Designing a minibinder against a YhcH/YjgK/YiaL family protein

The target is a YhcH/YjgK/YiaL family protein from Clostridium: MLISSLALAEHYDYLAEKFKIGYAFLRRPDLADLPVEKIELEQGVTASVQEYTTIPADEGKYETHDRYFDIHYIVAGREGFHLAPRDTLEEKIPYDAERDITIYHSPETASQVILSQGELIVVAPEEAHMPKMIAGEPCMVKKIVLKVPVS

The starting design is a 70-residue minibinder: GYKSPAEYIAALEARFLAEARAAGKSLDFTVDADLDGEPLEIQFTVNRAKRRGKKEPLYWPIIRITERKQ

Predicted complex (target, then binder):
Amino acid sequence: MLISSLALAEHYDYLAEKFKIGYAFLRRPDLADLPVEKIELEQGVTASVQEYTTIPADEGKYETHDRYFDIHYIVAGREGFHLAPRDTLEEKIPYDAERDITIYHSPETASQVILSQGELIVVAPEEAHMPKMIAGEPCMVKKIVLKVPVS
Amino acid sequence: GYKSPAEYIAALEARFLAEARAAGKSLDFTVDADLDGEPLEIQFTVNRAKRRGKKEPLYWPIIRITERKQ
Repeated sequence: MLISSLALAEHYDYLAEKFKIGYAFLRRPDLADLPVEKIELEQGVTASVQEYTTIPADEGKYETHDRYFDIHYIVAGREGFHLAPRDTLEEKIPYDAERDITIYHSPETASQVILSQGELIVVAPEEAHMPKMIAGEPCMVKKIVLKVPVS
Repeated sequence: GYKSPAEYIAALEARFLAEARAAGKSLDFTVDADLDGEPLEIQFTVNRAKRRGKKEPLYWPIIRITERKQ
């Protein structure tokens, strides 16, 4: 799991060159002005523009994706992520192939990180994440979620 | 450089996973590095986690890369 600014991810992300399409999209000067929408990019990469207020942990969901890496990029605000390896979690809702999602019960303990404006997190299929978490106070967040195919 | 930054970070990850596994506990590591003229701080949080239905624990890393300059 990688957490960095965009510039550092572009140069030092050891995971794959195939993320270039997603990182290039994040260079757009107009990200803050994009409407809530889903945008199809090249080679099966997608960008989802999202806006929401962060939520308490008992309202969140741990999830994994089998067919995509997630890249979450904070355009505005700050957001907590609760993190655990998928094979340490108990499944709550089995894999839905149409949505590419599995939902898990919350573990007793988890790693927590906070992302601020201009930072991103790369989440692999083996890594469960619970996004939208309050970090300090509830906060309005604008975020881009990139989905990069594993193959 | 003469060494890929991505390969260097992957090598640190493998070493720190092995060290945490040998210690039998969660460990944190911080490395100051100068890669391609960029002064970096690289944090590795290696977590020890119980696996469902397994006796052997899992050691898994969270890697955070930041610049050291003001």

Nothing here comes from a measurement; every structure and every outcome is a computed prediction.

The first mutant, Leu17Lys+Glu38Leu, is predicted to bind about as tightly as the start. Binder position 17, in the first helix, has no stable contact with the target either way. On the second strand, Glu38 rests against target Tyr12, whereas leucine rests against target His11, apparently an even trade of one ring for another. The start remains the running best.

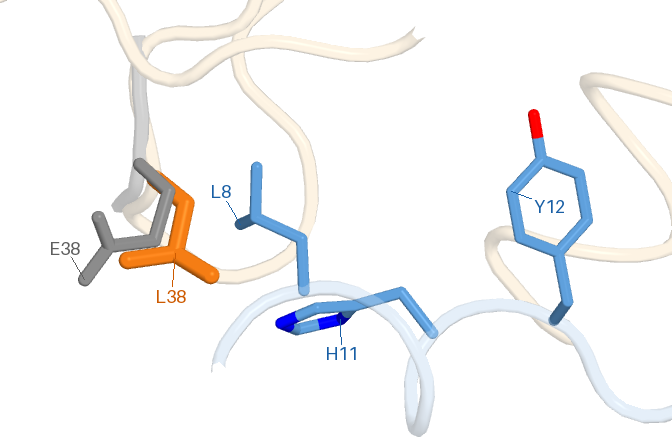
Glu38Leu near target Leu8, His11 and Tyr12, with the old side chain in gray, the new one in orange and the target's residues in blue. Only one of the repeated predictions is pictured each time, with dashes for its possible hydrogen bonds; the text goes by what most predictions agree on, which may be fewer bonds.

For Ala6Lys+Arg52Tyr+Arg64His, the predicted change in binding is a decrease. In the binder's helix, Lys6 adds contact with target Asp13, while loop residue Tyr52 keeps the backbone hydrogen bond to target Asp87 but loses target Thr88. On the third strand, His64 gives up arginine's salt bridge to target Glu119 and its hydrogen bond to the backbone of target Ile114. Histidine is shorter and mostly uncharged, making it a plausible culprit, though it is not tested alone.

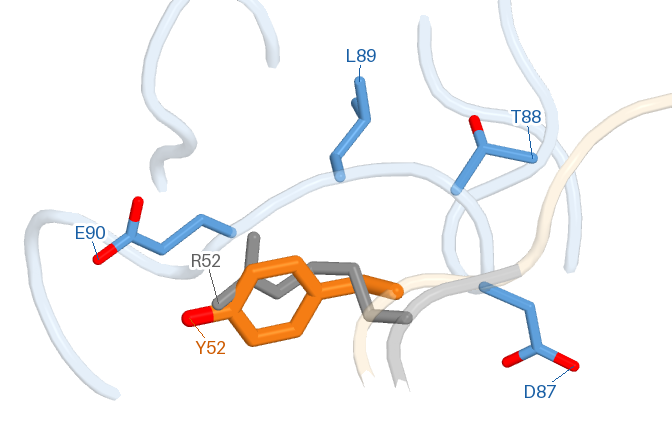
Arg52Tyr beside target Asp87, Thr88, Leu89 and Glu90.

Modeled next is Leu35Ala+Ile63Trp, and it appears to impair binding severely, leaving no reliable bound arrangement. In the running best, Leu35 on the first strand lies against target Tyr12, while Ile63 on the third touches target Tyr14 and pairs its backbone with target Met1 and Ile3. Alanine may remove useful packing, or the bulky tryptophan may crowd the paired strands.

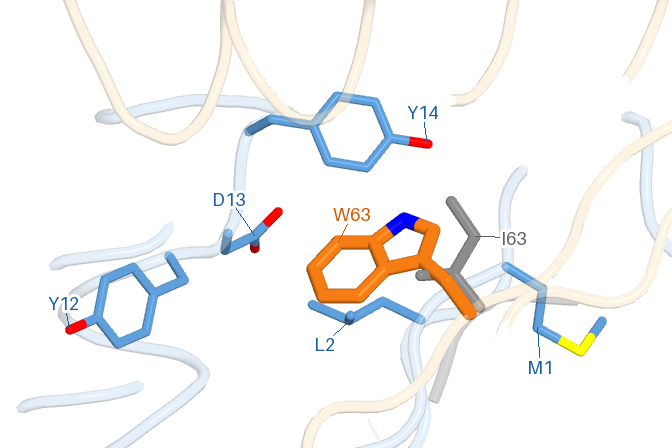
Ile63Trp laid onto the earlier design's pose, near target Met1, Leu2, Tyr12 and Tyr14.

Built into the running best, Leu58Ser+Ile63Asn greatly loosens predicted binding, and the binder can no longer be placed with confidence. Both replacements make the third strand more polar, where Leu58 otherwise covers target Pro85 and Ile63 meets target Tyr14. Lost nonpolar packing could explain the result, but the two effects cannot be separated.

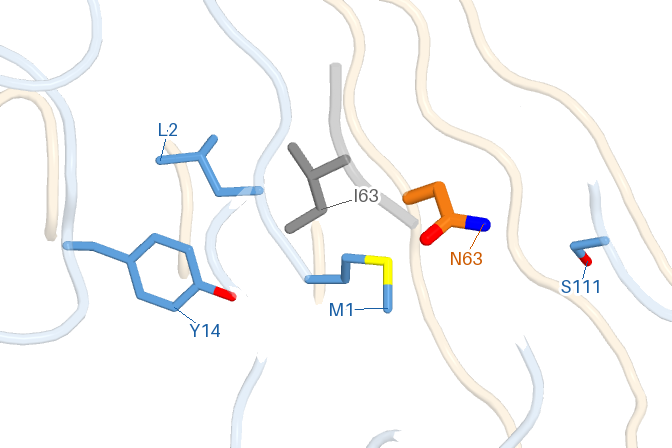
Ile63Asn laid onto the earlier design's pose, near target Met1, Leu2, Tyr14 and Ser111.

Under Leu35Trp+Thr66Ile, the computed affinity hardly moves. Binder Trp35 still leans on target Tyr12, although the backbone hydrogen bond to it goes, and position 66 on the third strand only grazes target Leu8 with either side chain. There seems to be room for a large ring at position 35, but neither replacement is kept.

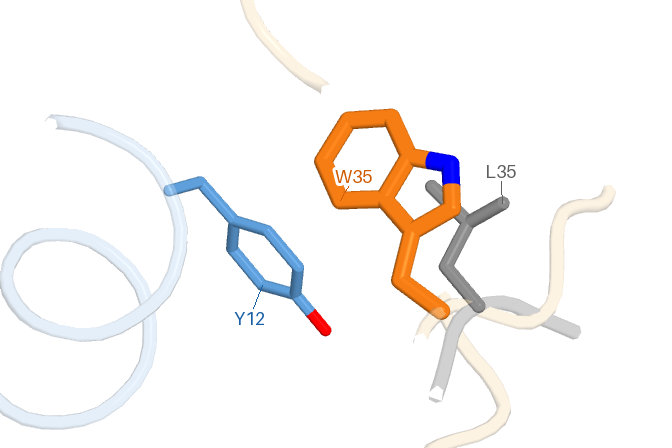
Leu35Trp beside target Tyr12.

Trp60Val+Ile65Trp+Thr66Tyr is expected to leave the binder holding on far less tightly, and no trustworthy complex emerges. All three sit on the third strand. In the running best, Trp60 spreads over target Leu83, Ala84 and Pro85, and Ile65 fits against target Leu2 while its backbone pairs with target Ile3. Valine cannot cover as much surface as tryptophan, and the new aromatic rings may also disturb the pairing.

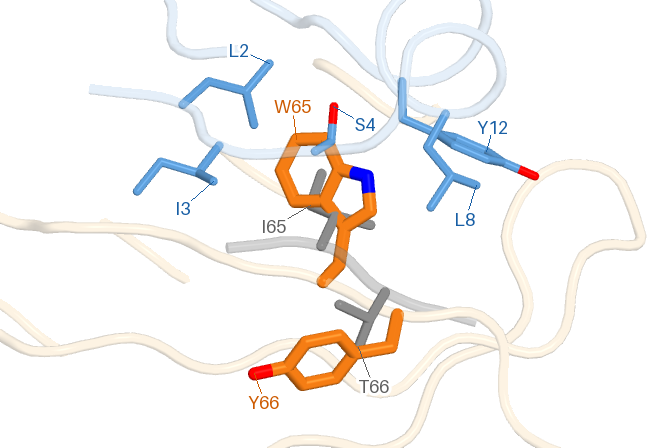
Ile65Trp+Thr66Tyr laid onto the earlier design's pose, near target Leu2, Ile3, Ser4, Leu8 and Tyr12.

For Ala10Arg+Asn47Val, the predicted change in binding is a large increase. In the helix, Arg10 exchanges alanine's contact with target Tyr14 for a hydrogen bond to the backbone of target Asp13, and binder Pro5 and Ala6 now engage target His11. On the second strand, Val47 drops asparagine's hydrogen bond to target Ser111 and only brushes that residue. Arginine's reach may help seat the helix, and valine's preference for strands may steady the sheet. Both are carried forward in the new running best.

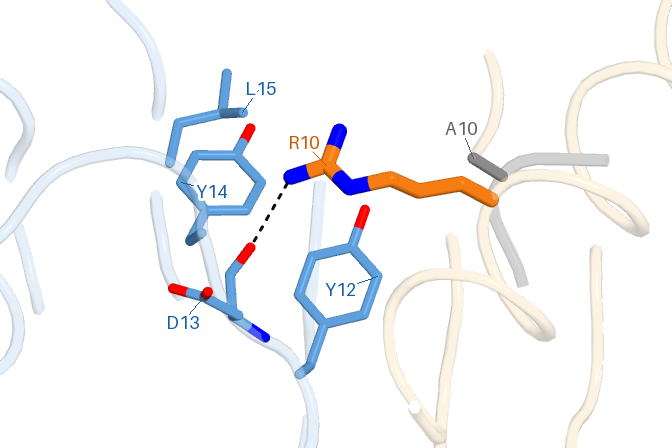
Ala10Arg beside target Tyr12, Asp13, Tyr14 and Leu15.

When Lys50Pro+Lys69Pro is modeled, it appears to impair binding. Both are binder loop positions: 50 skims target Thr88 before and after, and 69 has no lasting contact. Farther away, the helix loses its new links to target His11 and Asp13, though Arg10 picks up target Tyr14. Proline restricts the backbone, but the local contacts do not explain the decline.

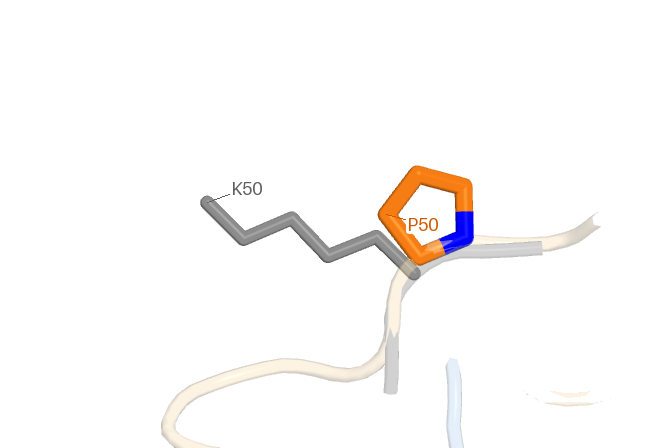
Lys50Pro, with no target residue close enough to be drawn.

Introduced into the running best, Leu40Val+Val47Ala loosens predicted binding. Both shorten side chains on the second strand. Leu40 sits against target Leu8, which valine scarcely reaches, and position 47 stays at the fringe of target Ser111. The same helix links to target His11 and Asp13 disappear, and new contacts with target Pro85 and Thr88 apparently fail to compensate.

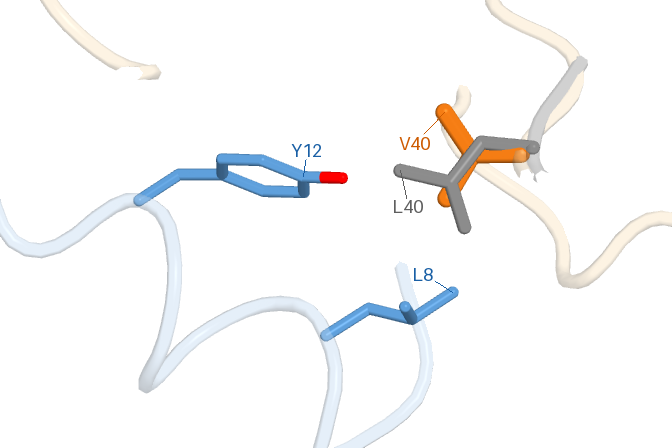
Leu40Val near target Leu8 and Tyr12.

Under Ala6Arg+Trp60Val+Thr66Met, the computed affinity falls sharply and the binder's placement becomes uncertain. In the running best, the small Ala6 tucks against target Tyr12 and Asp13, while Thr66 is peripheral. Binder Trp60 contacts target Met1, Leu83 through Pro85 and Ser111, and hydrogen bonds to target Glu127. Valine offers neither its broad ring nor its ring NH, a likely cost, though crowding by Arg6 could contribute.

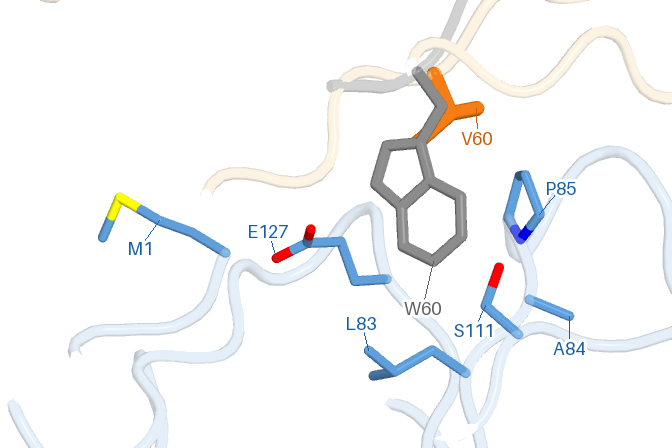
Trp60Val among target Met1, Leu83, Ala84, Pro85, Ser111 and Glu127.

Ala49Ser+Lys50Asn is predicted to leave the binder attached less tightly. These positions, where the second strand runs into a loop, make only glancing contact around target Pro85 and Thr88, and the small polar replacements add nothing there. The helix again loses links to target His11 and Asp13, for no evident local reason.

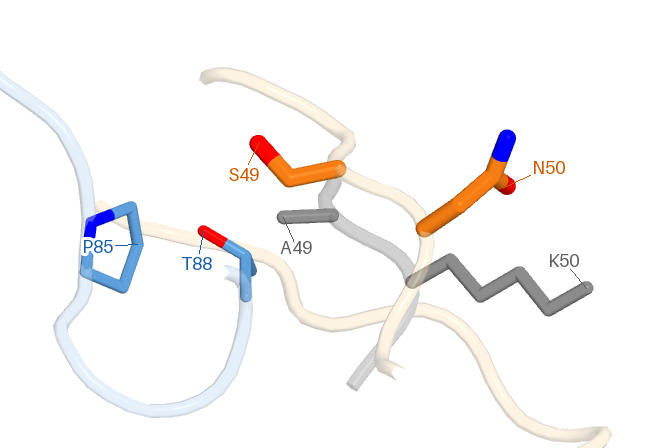
Ala49Ser+Lys50Asn near target Pro85 and Thr88.

For Ile9Leu+Ile62Glu, the prediction is a large decrease in binding, with no dependable pose. In the running best, helix residue Ile9 presses on target Tyr12, and Ile62 on the third strand lightly touches target Met1, Ile3 and Ser111. A charge beside that largely nonpolar patch may be costly, and leucine's different branching may fit the tyrosine less well.

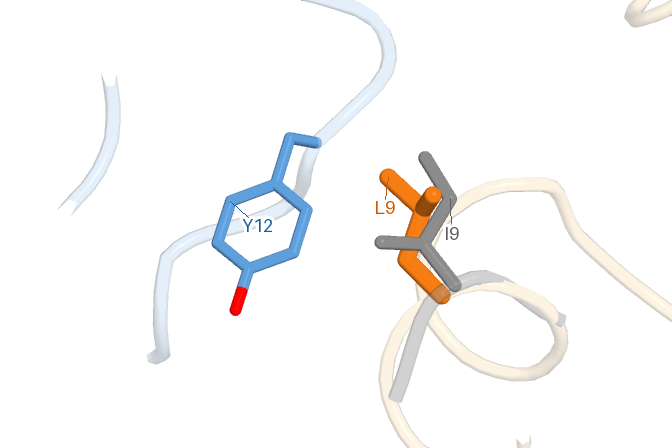
Ile9Leu laid onto the earlier design's pose, beside target Tyr12.

The mutant modeled here is Val47Thr+Trp60Val, and it appears to damage binding badly, again without a clear bound arrangement. Threonine is close to valine in shape, and binder position 47 hardly meets the target, so suspicion falls on losing the tryptophan over target Leu83 through Pro85. All three mutants containing Trp60Val fare this way, although each carries other replacements.

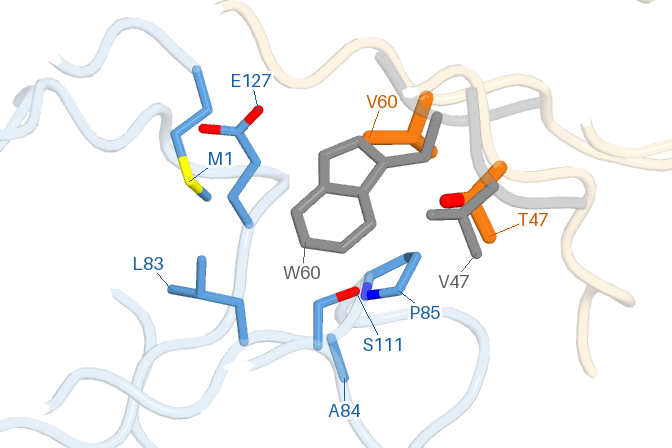
Val47Thr+Trp60Val near target Met1, Leu83, Ala84, Pro85, Ser111 and Glu127.

Engineered into the running best, Glu7Asp+Leu17Lys+Glu38Gln tightens predicted binding. Helix positions 7 and 17 make no persistent target contact, and Gln38 keeps the hydrogen bond that glutamate now makes to target His11, but without the charge. Binder Ile62 also settles against target Met1. These small differences do not clearly explain the gain, and Leu17Lys has already appeared in a neutral mutant. All three replacements join the running best.

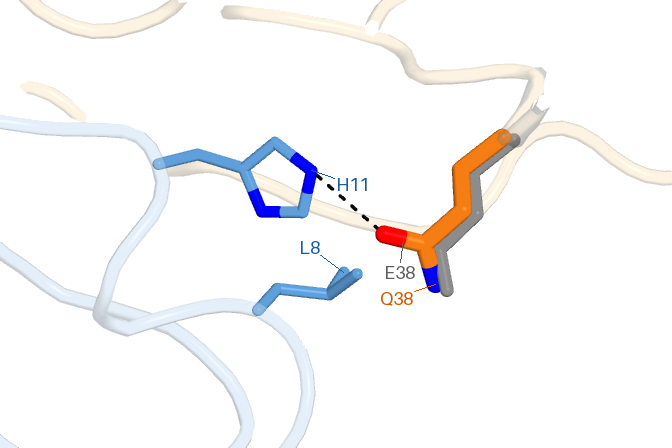
Glu38Gln near target Leu8 and His11.

Under Leu35Gln+Arg52Met+Ile63Met, the modeled affinity drops steeply. Gln35 rests on target His11, and Met52 preserves the loop's contacts along target Asp87 through Glu90, but removes a positive charge beside that acidic stretch. Met63 keeps the backbone pairing while losing isoleucine's contact with target Tyr12, and binder Pro5, Ala6 and Ile9 let go of target His11. Poorer charge matching is one possible cause among several.

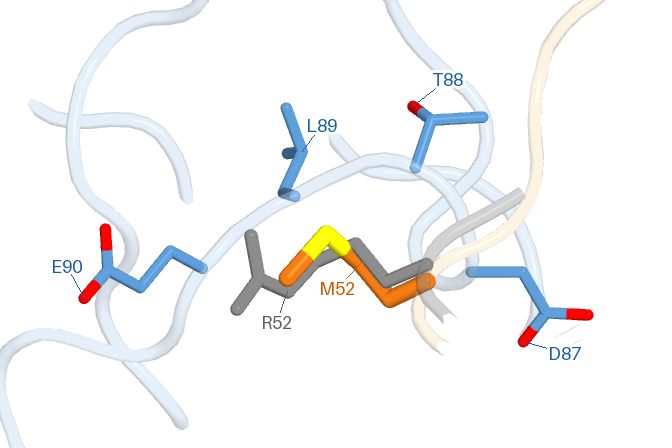
Arg52Met beside target Asp87, Thr88, Leu89 and Glu90.

Arg10Lys+Val47Ile is expected to weaken the binder's grip. In the running best, Arg10 now forms a salt bridge with target Asp13, whereas lysine lies against target Tyr12 instead. Ile47, like valine, only grazes target Ser111. This suggests that arginine's longer reach and forked tip offer something that positive charge alone does not, though the extra bulk at 47 may matter too.

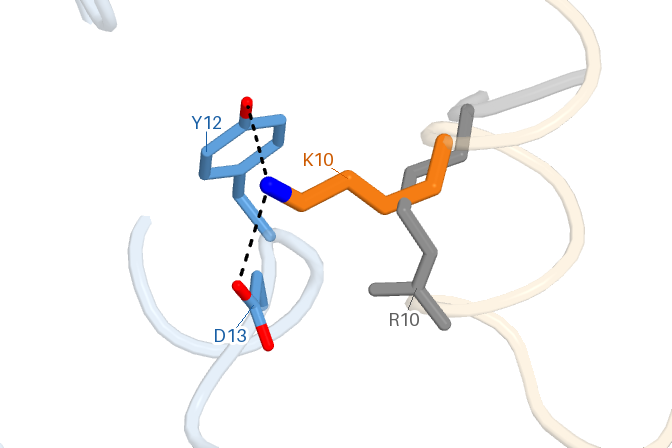
Arg10Lys beside target Tyr12 and Asp13.

For Lys50Pro+Ile63Lys, the predicted change in binding is an increase, and both enter the running best. Pro50 remains at the edge of target Thr88. Lys63 keeps the backbone pairing with target Met1 and Ile3 and packs against target Leu2 instead of Tyr12, perhaps using its flexible carbon chain while its charged tip stays in water. The helix contacts shift from target His11 toward Tyr12 and Tyr14, so losing the histidine is not always harmful. Lys50Pro also appears in an earlier, poorer mutant, which points toward Lys63 without isolating it.

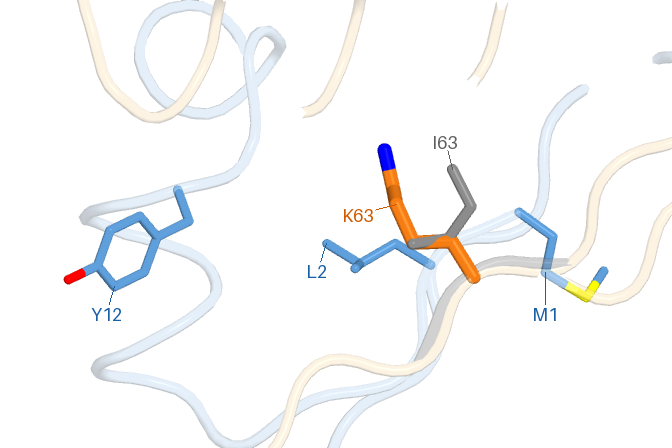
Ile63Lys near target Met1, Leu2 and Tyr12.

When Asp36Leu+Arg64Phe is modeled, it appears to impair binding greatly, and no convincing complex forms. In the running best, loop residue Asp36 hydrogen bonds to target His11, and Arg64 reaches both target Glu119 and the backbone of target Ile114. Neither nonpolar side chain can supply those interactions, which probably accounts for the loss.

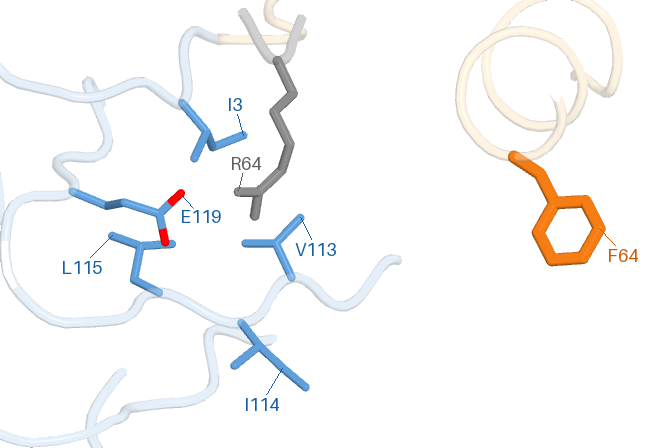
Arg64Phe laid onto the earlier design's pose, near target Ile3, Val113, Ile114, Leu115 and Glu119.

The best design overall carries Glu7Asp+Ala10Arg+Leu17Lys+Glu38Gln+Asn47Val+Lys50Pro+Ile63Lys. It is predicted to bind far better than the start, with a confidently modeled interface.

Its sequence is: GYKSPADYIRALEARFKAEARAAGKSLDFTVDADLDGQPLEIQFTVVRAPRRGKKEPLYWPIKRITERKQ

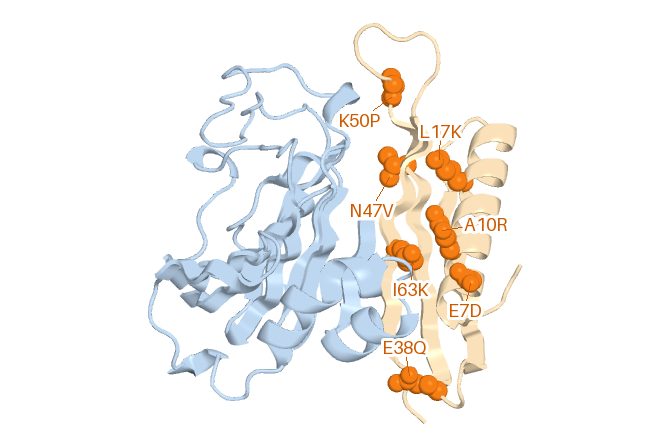
The whole final complex, with the target in pale blue, the binder in pale orange and the side chains that differ from the start as orange spheres.

The predictions favor a binder whose third strand pairs with target Met1 and Ile3 through the backbone of positions 61, 63 and 65. Along that strand, they favor a broad Trp60 over target Leu83 through Pro85 and bonded to Glu127, an Arg64 that reaches target Glu119, and aliphatic side chains at 58 and 65 for target Pro85 and Leu2. Binder position 63 accepts isoleucine or lysine, while mutants with tryptophan, asparagine or methionine there fare far worse.

Around target Tyr12 and Tyr14, the favored binder offers close packing from Pro5, Ala6, Ile9, Leu35 and Leu40, with arginine at 10. Its polar Asp36 and Gln38 hydrogen bond to target His11 and Tyr12, its Arg51 and Arg52 face the acidic loop at target Asp87 through Glu90, and valine is preferred at 47. Because replacements always come in groups, each preference is an inference. Taken together, the predictions argue against shrinking binder Trp60 or Leu40, putting an acid at 62, or removing the positive charge at 52 or 64.